Minibinder design against a Myxococcus N-acetyltransferase

The binder covered a surface of a Myxococcus N-acetyltransferase made up of a helix, the loop leading into it and a second loop nearby. All structures and effects on binding described here were computed, not measured.

Target sequence: MMRPAEERDAPALARIYNQAMKPGIYAVPVNKPVTAEDRVAWLKRFQPPFGAWVYETPSGDVQGWCSLIPFAVRPSYPGIAEISAYVDETHRASGIGGLLLACLVSEARKRGLRSLVSLAFEKNVVSISGCLQAGFRPMALLPDVATFGDHFETVAWIQKDLLEEDPPALRHLLEKGSSSRGGAR

Starting binder sequence: MTIEEGKKKAEEYMEKKGLKEKYEPKAEVANGQVIVALWRDGRLKEIVTVSLKSGSLKHWDVREGKLLEEI

The binder laid a four-stranded sheet across target V125, V126, S129, L132 and Q133, while its first turn met the backbone of target R92 and A93. Below, residues are the binder's unless marked as the target's. Each trial was compared with the working design, the best so far.

Trial 1, Q33->S + L44->Y + G65->D, was predicted to impair binding severely. Q33 had hydrogen-bonded to target Q133, L44 had rested against target E122, V125 and I128, and G65 had been peripheral. The variant found no reliable placement, so its contacts could not identify a cause.

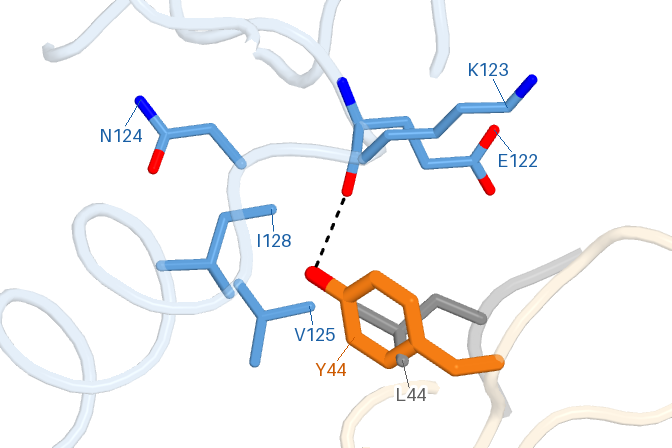
L44->Y near target E122, V125 and I128, with the old side chain gray, the new one orange and target residues blue. Each close-up shows one of several predicted models, with close polar atoms joined by dashes; the text follows the consensus of the predictions, so the two can differ.

With N31->H + R43->F in trial 2, predicted binding was sharply reduced. H31 kept the backbone bond to target R92, but neighboring G32 lost its bond to target A93. On the third strand, uncharged F43 could not replace arginine's salt bridge to target E122. Either loss may have mattered.

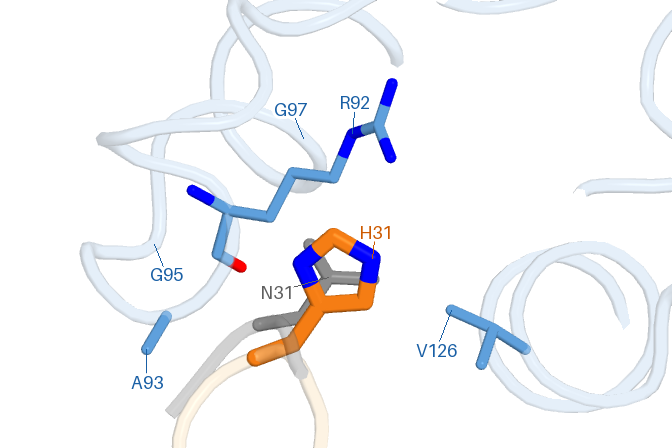
N31->H near target R92, A93 and V126.

Trial 3, G32->Q + L44->F + R63->Q, ranked worse. F44 kept leucine's contacts and position 63 stayed peripheral. Q32 leaned on target S94 but lost the backbone bond to target A93, suggesting that the turn had little room for a long side chain.

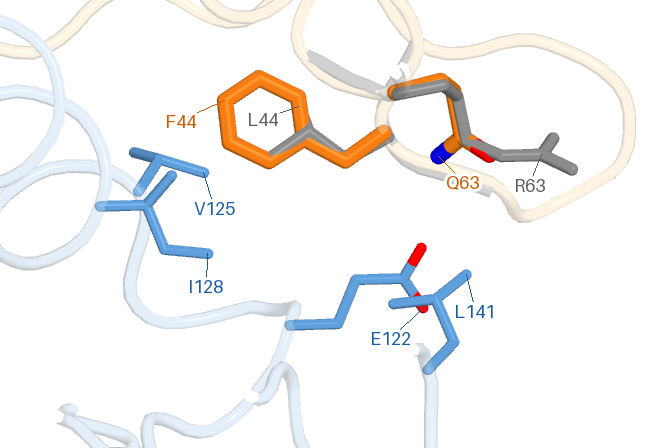
L44->F and R63->Q with target E122, V125, I128 and L141.

In trial 4, R43->Y + G65->M, the modelled interface deteriorated greatly, leaving no dependable binding arrangement. G65 had only grazed target L132 and P138, so removing the salt bridge to target E122 was a likely cause, though replacing a flexible loop glycine could also have contributed.

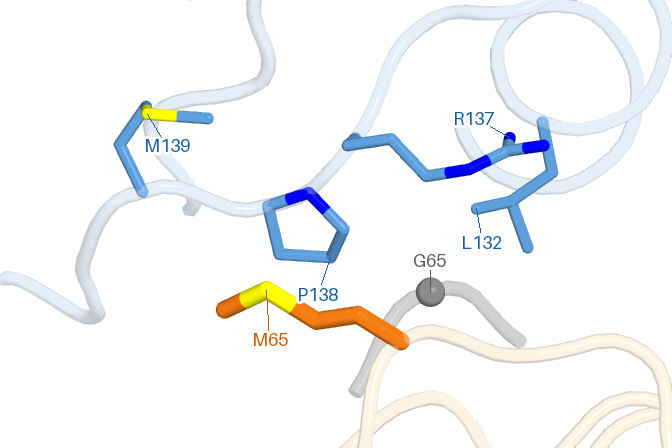
G65->M near target L132 and P138, with the variant laid onto the earlier design's pose.

L44->M + E64->Q left predicted binding essentially unchanged in trial 5, and neither was kept. Methionine, flexible and hydrophobic, reproduced leucine's contacts with target E122, V125 and I128. Position 64 still only brushed target P138.

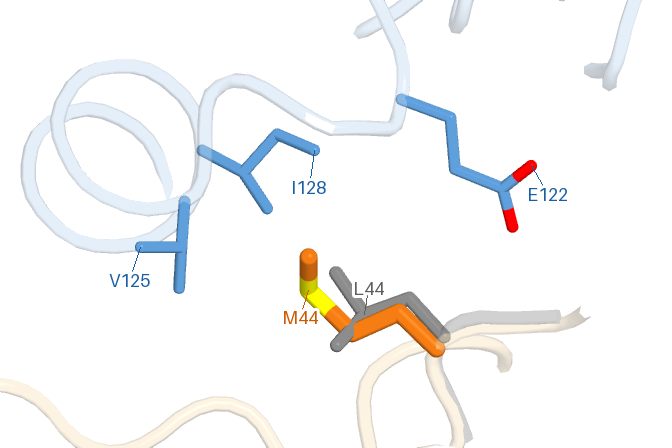
L44->M with target E122, V125 and I128.

Trial 6, G32->A + K53->E + E64->T, was predicted to strengthen binding and became the working design. A32 kept the backbone bond to target A93 and added one to target S94. K53 had sat near the like-charged target K176, and glutamate removed that presumed repulsion, though it only grazed target G95 here. T64 remained marginal. The gain could not be assigned to one mutation.

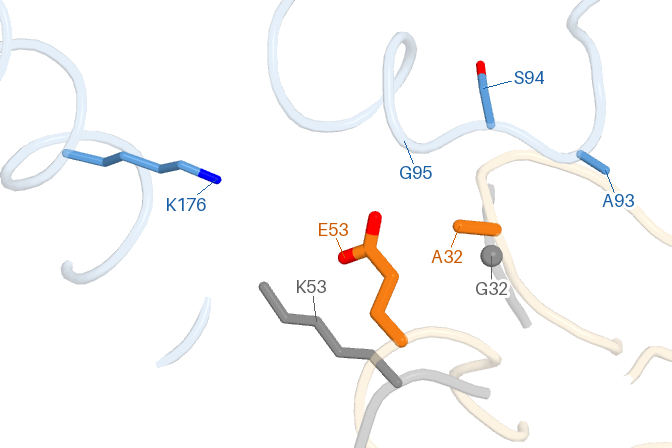
G32->A and K53->E with target A93, S94, G95 and K176.

Predicted binding improved with A37->G + W60->F in trial 7, and both were carried forward. Glycine gave up most of alanine's contact with target V125, while F60 covered target L132 and Q133 as tryptophan had. W39 now reached target V125 and I47 reached target I128, so the smaller residues may have let the sheet settle against the helix.

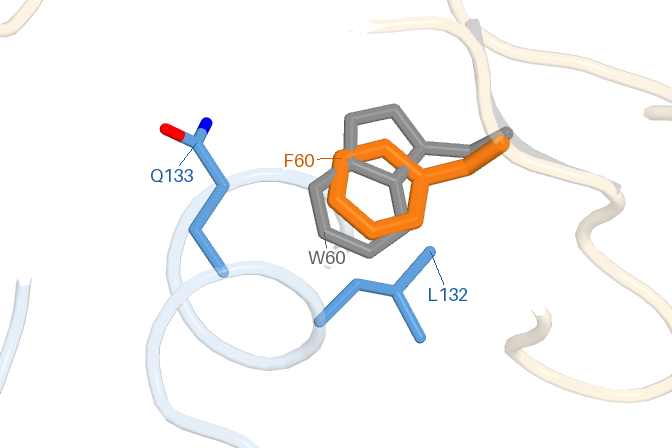
W60->F with target L132 and Q133.

Trial 8, L44->R + T49->S, ranked far worse. R44 bonded to the backbone of target E122 but lost leucine's packing on target V125, and W39 slipped off target E122. A new hydrogen bond from S49 to target Q133 did not compensate. A charged group probably suited the hydrophobic patch under position 44 poorly.

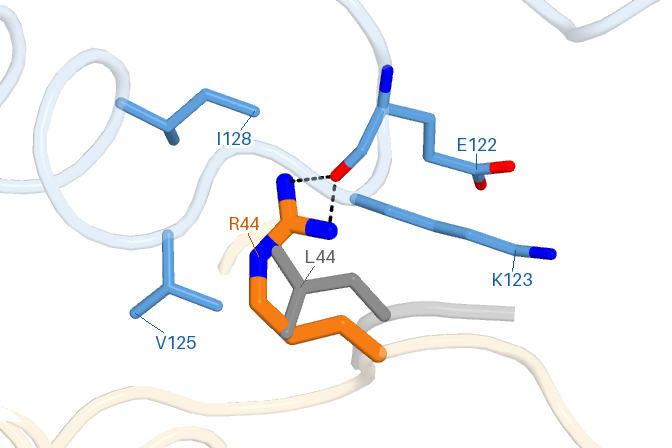
L44->R with target E122, V125 and I128.

In trial 9, T49->A + K58->M, the modelled interface improved, and the pair joined the working design. Position 49 still touched target S129 and Q133 only lightly. On the fourth strand, M58 packed against target Q133, which lysine had merely skimmed. That uncharged contact was a plausible source of the gain, although the mutations were not tested separately.

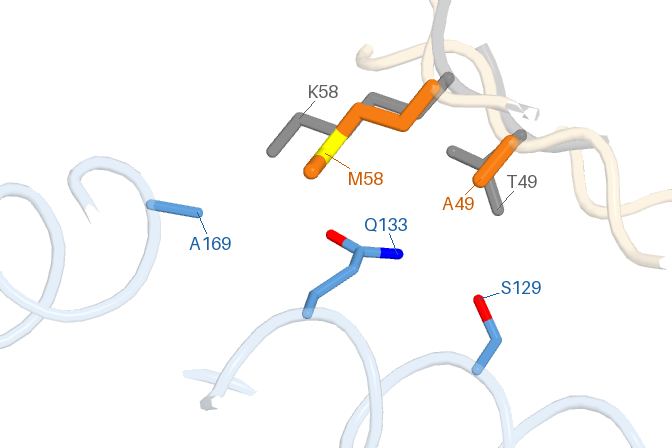
T49->A and K58->M with target S129, Q133 and A169.

V29->T + R43->W was predicted to weaken binding in trial 10. Position 29 made little contact either way. R43 by now had both its salt bridge to target E122 and a hydrogen bond to target T154. Tryptophan traded these for packing on target L141 and P143, apparently a poor exchange.

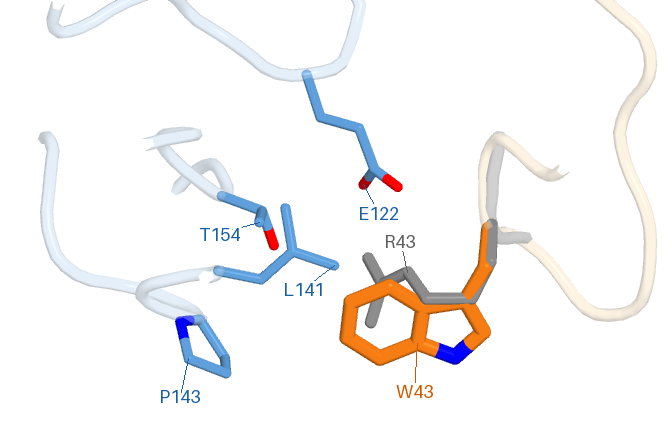
R43->W with target E122, L141, P143 and T154.

Trial 11, A32->G + E46->R, ranked about the same and was not adopted. Glycine retained the backbone bonds to target A93 and S94, so alanine's methyl group was not needed for them at this stage. Neither residue at 46 engaged the target consistently.

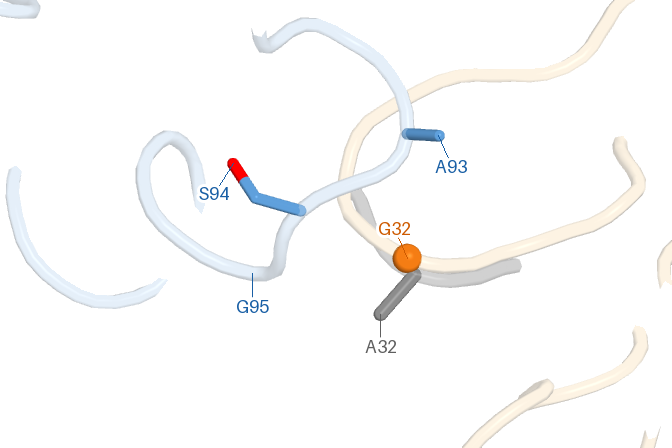
A32->G with target A93, S94 and G95.

Predicted binding was reduced in trial 12 by R43->K + I47->V + F60->L. Lysine kept the positive charge but formed neither of arginine's polar interactions, perhaps lacking the reach. The shorter V47 largely withdrew from target V125, I128 and S129, and L60 held target L132 but lost target Q133. Any of these losses could have contributed.

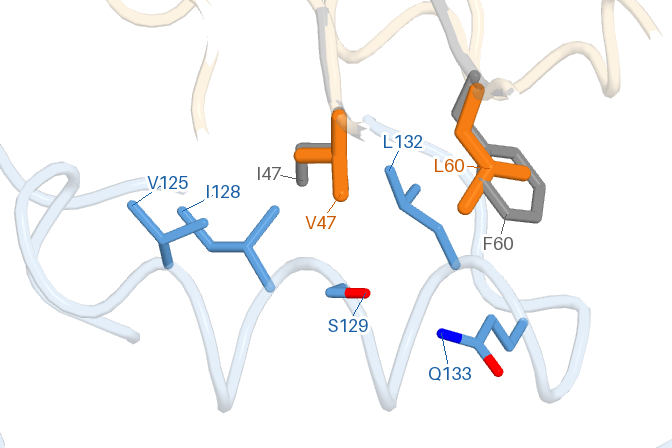
I47->V and F60->L with target V125, I128, S129, L132 and Q133.

Trial 13, A32->V + R63->K, was predicted to impair binding. Position 63 still just grazed target P138. Valine pressed against target S94 and lost the backbone bond to it. As with glutamine earlier, a side chain larger than alanine seemed to obstruct the backbone pairing.

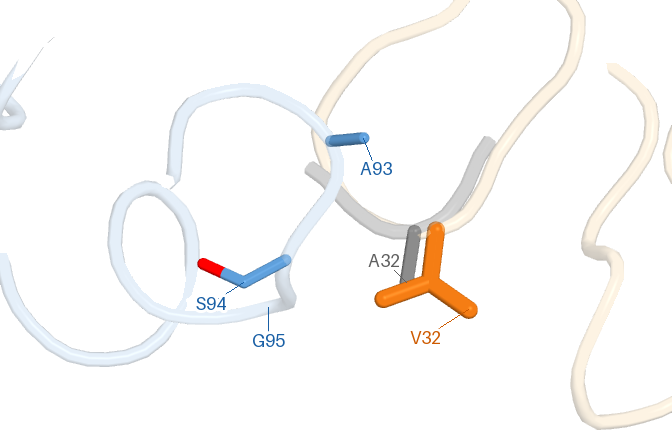
A32->V with target A93, S94 and G95.

The modelled interface deteriorated with W39->E + T64->I in trial 14. The second strand's tryptophan had spread over target E122, K123 and V125, whereas glutamate made no lasting contact. L44 also lost its backbone bond and packing with target E122. Since position 64 stayed marginal, losing the broad ring was the likelier cause.

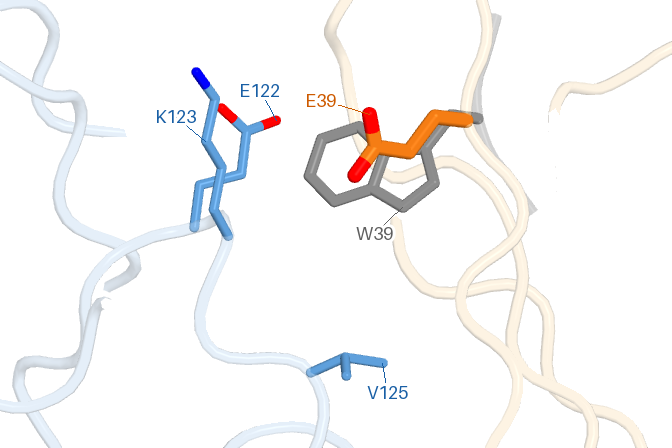
W39->E with target E122, K123 and V125.

Trial 15, A30->L + E53->Q, was predicted to weaken binding greatly. In the working design E53 now formed a salt bridge with target K176, which neutral glutamine lost. L30 added packing on target R92 to its contact with target V126, but N31 and A32 both lost backbone bonds to target S94. Extra bulk and lost charge may both have unsettled the turn.

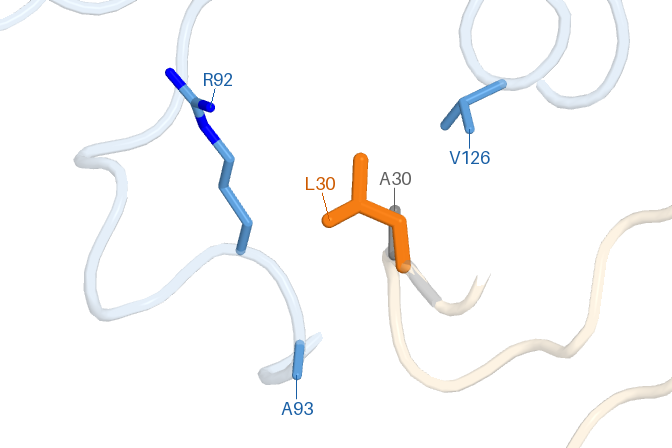
A30->L with target R92, A93 and V126.

With E28->Q + R63->Q in trial 16, predicted binding was about unchanged, and the working design stood. On the first strand, Q28 lost glutamate's salt bridge to target R92 but still packed on target V126, suggesting that this bridge was dispensable. Position 63 remained peripheral.

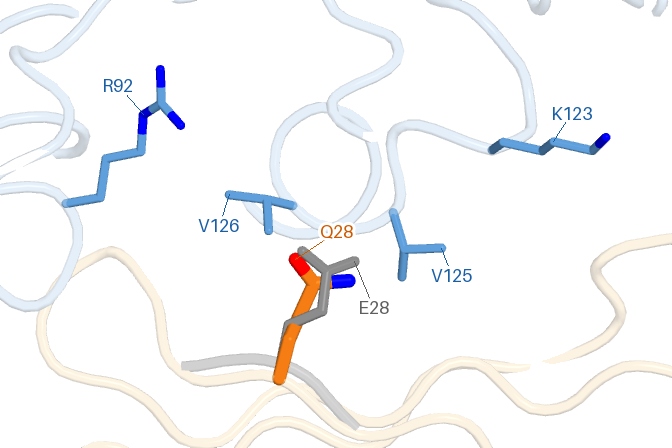
E28->Q with target R92, V125 and V126.

Trial 17, E28->V + E53->K, ranked worse. V28 kept the contact with target V126, but the salt bridges to target R92 and K176 both disappeared. N31 found new contacts at target G95 and G98, while the turn's backbone bonds to target S94 were lost. Given trial 16, the charge reversal at 53 was the stronger suspect.

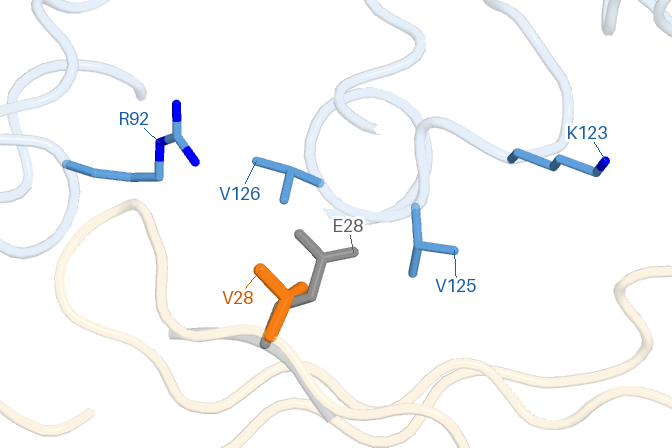
E28->V with target R92, V125 and V126.

The best design overall came from trial 9 and carried G32->A + A37->G + T49->A + K53->E + K58->M + W60->F + E64->T. It ranked far better than the start, with a confidently predicted interface.

Final binder sequence: MTIEEGKKKAEEYMEKKGLKEKYEPKAEVANAQVIVGLWRDGRLKEIVAVSLESGSLMHFDVRTGKLLEEI

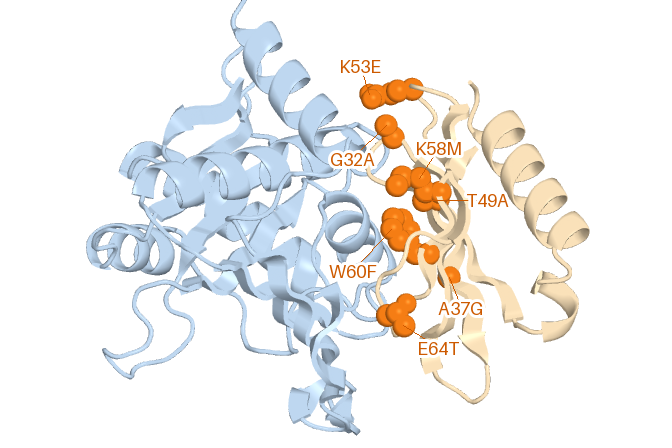
The final complex, with the target pale blue, the binder pale orange and side chains that differ from the start as orange spheres.

The predictions favor hydrophobic cover along the target's helix: W39 over target E122, K123 and V125, leucine or methionine at 44, I35 on target V126 and S129, I47 on target V125, I128 and S129, and M58 and F60 around target Q133, which also hydrogen-bonds with Q33. They favor arginine at 43 for target E122 and T154, and glutamate at 53 opposite target K176. Small residues, alanine at 30 and alanine or glycine at 32, appear to let the turn pair with the backbone of target R92, A93 and S94. The charge at 28 seems optional, and positions 46, 63 and 64 contribute little contact.

Although every trial combined mutations, the predictions argue against bulk at 30 or 32, an aromatic residue or lysine at 43, an aromatic residue or arginine at 44, removing the ring at 39, trimming both 47 and 60 further, and giving up the negative charge at 53.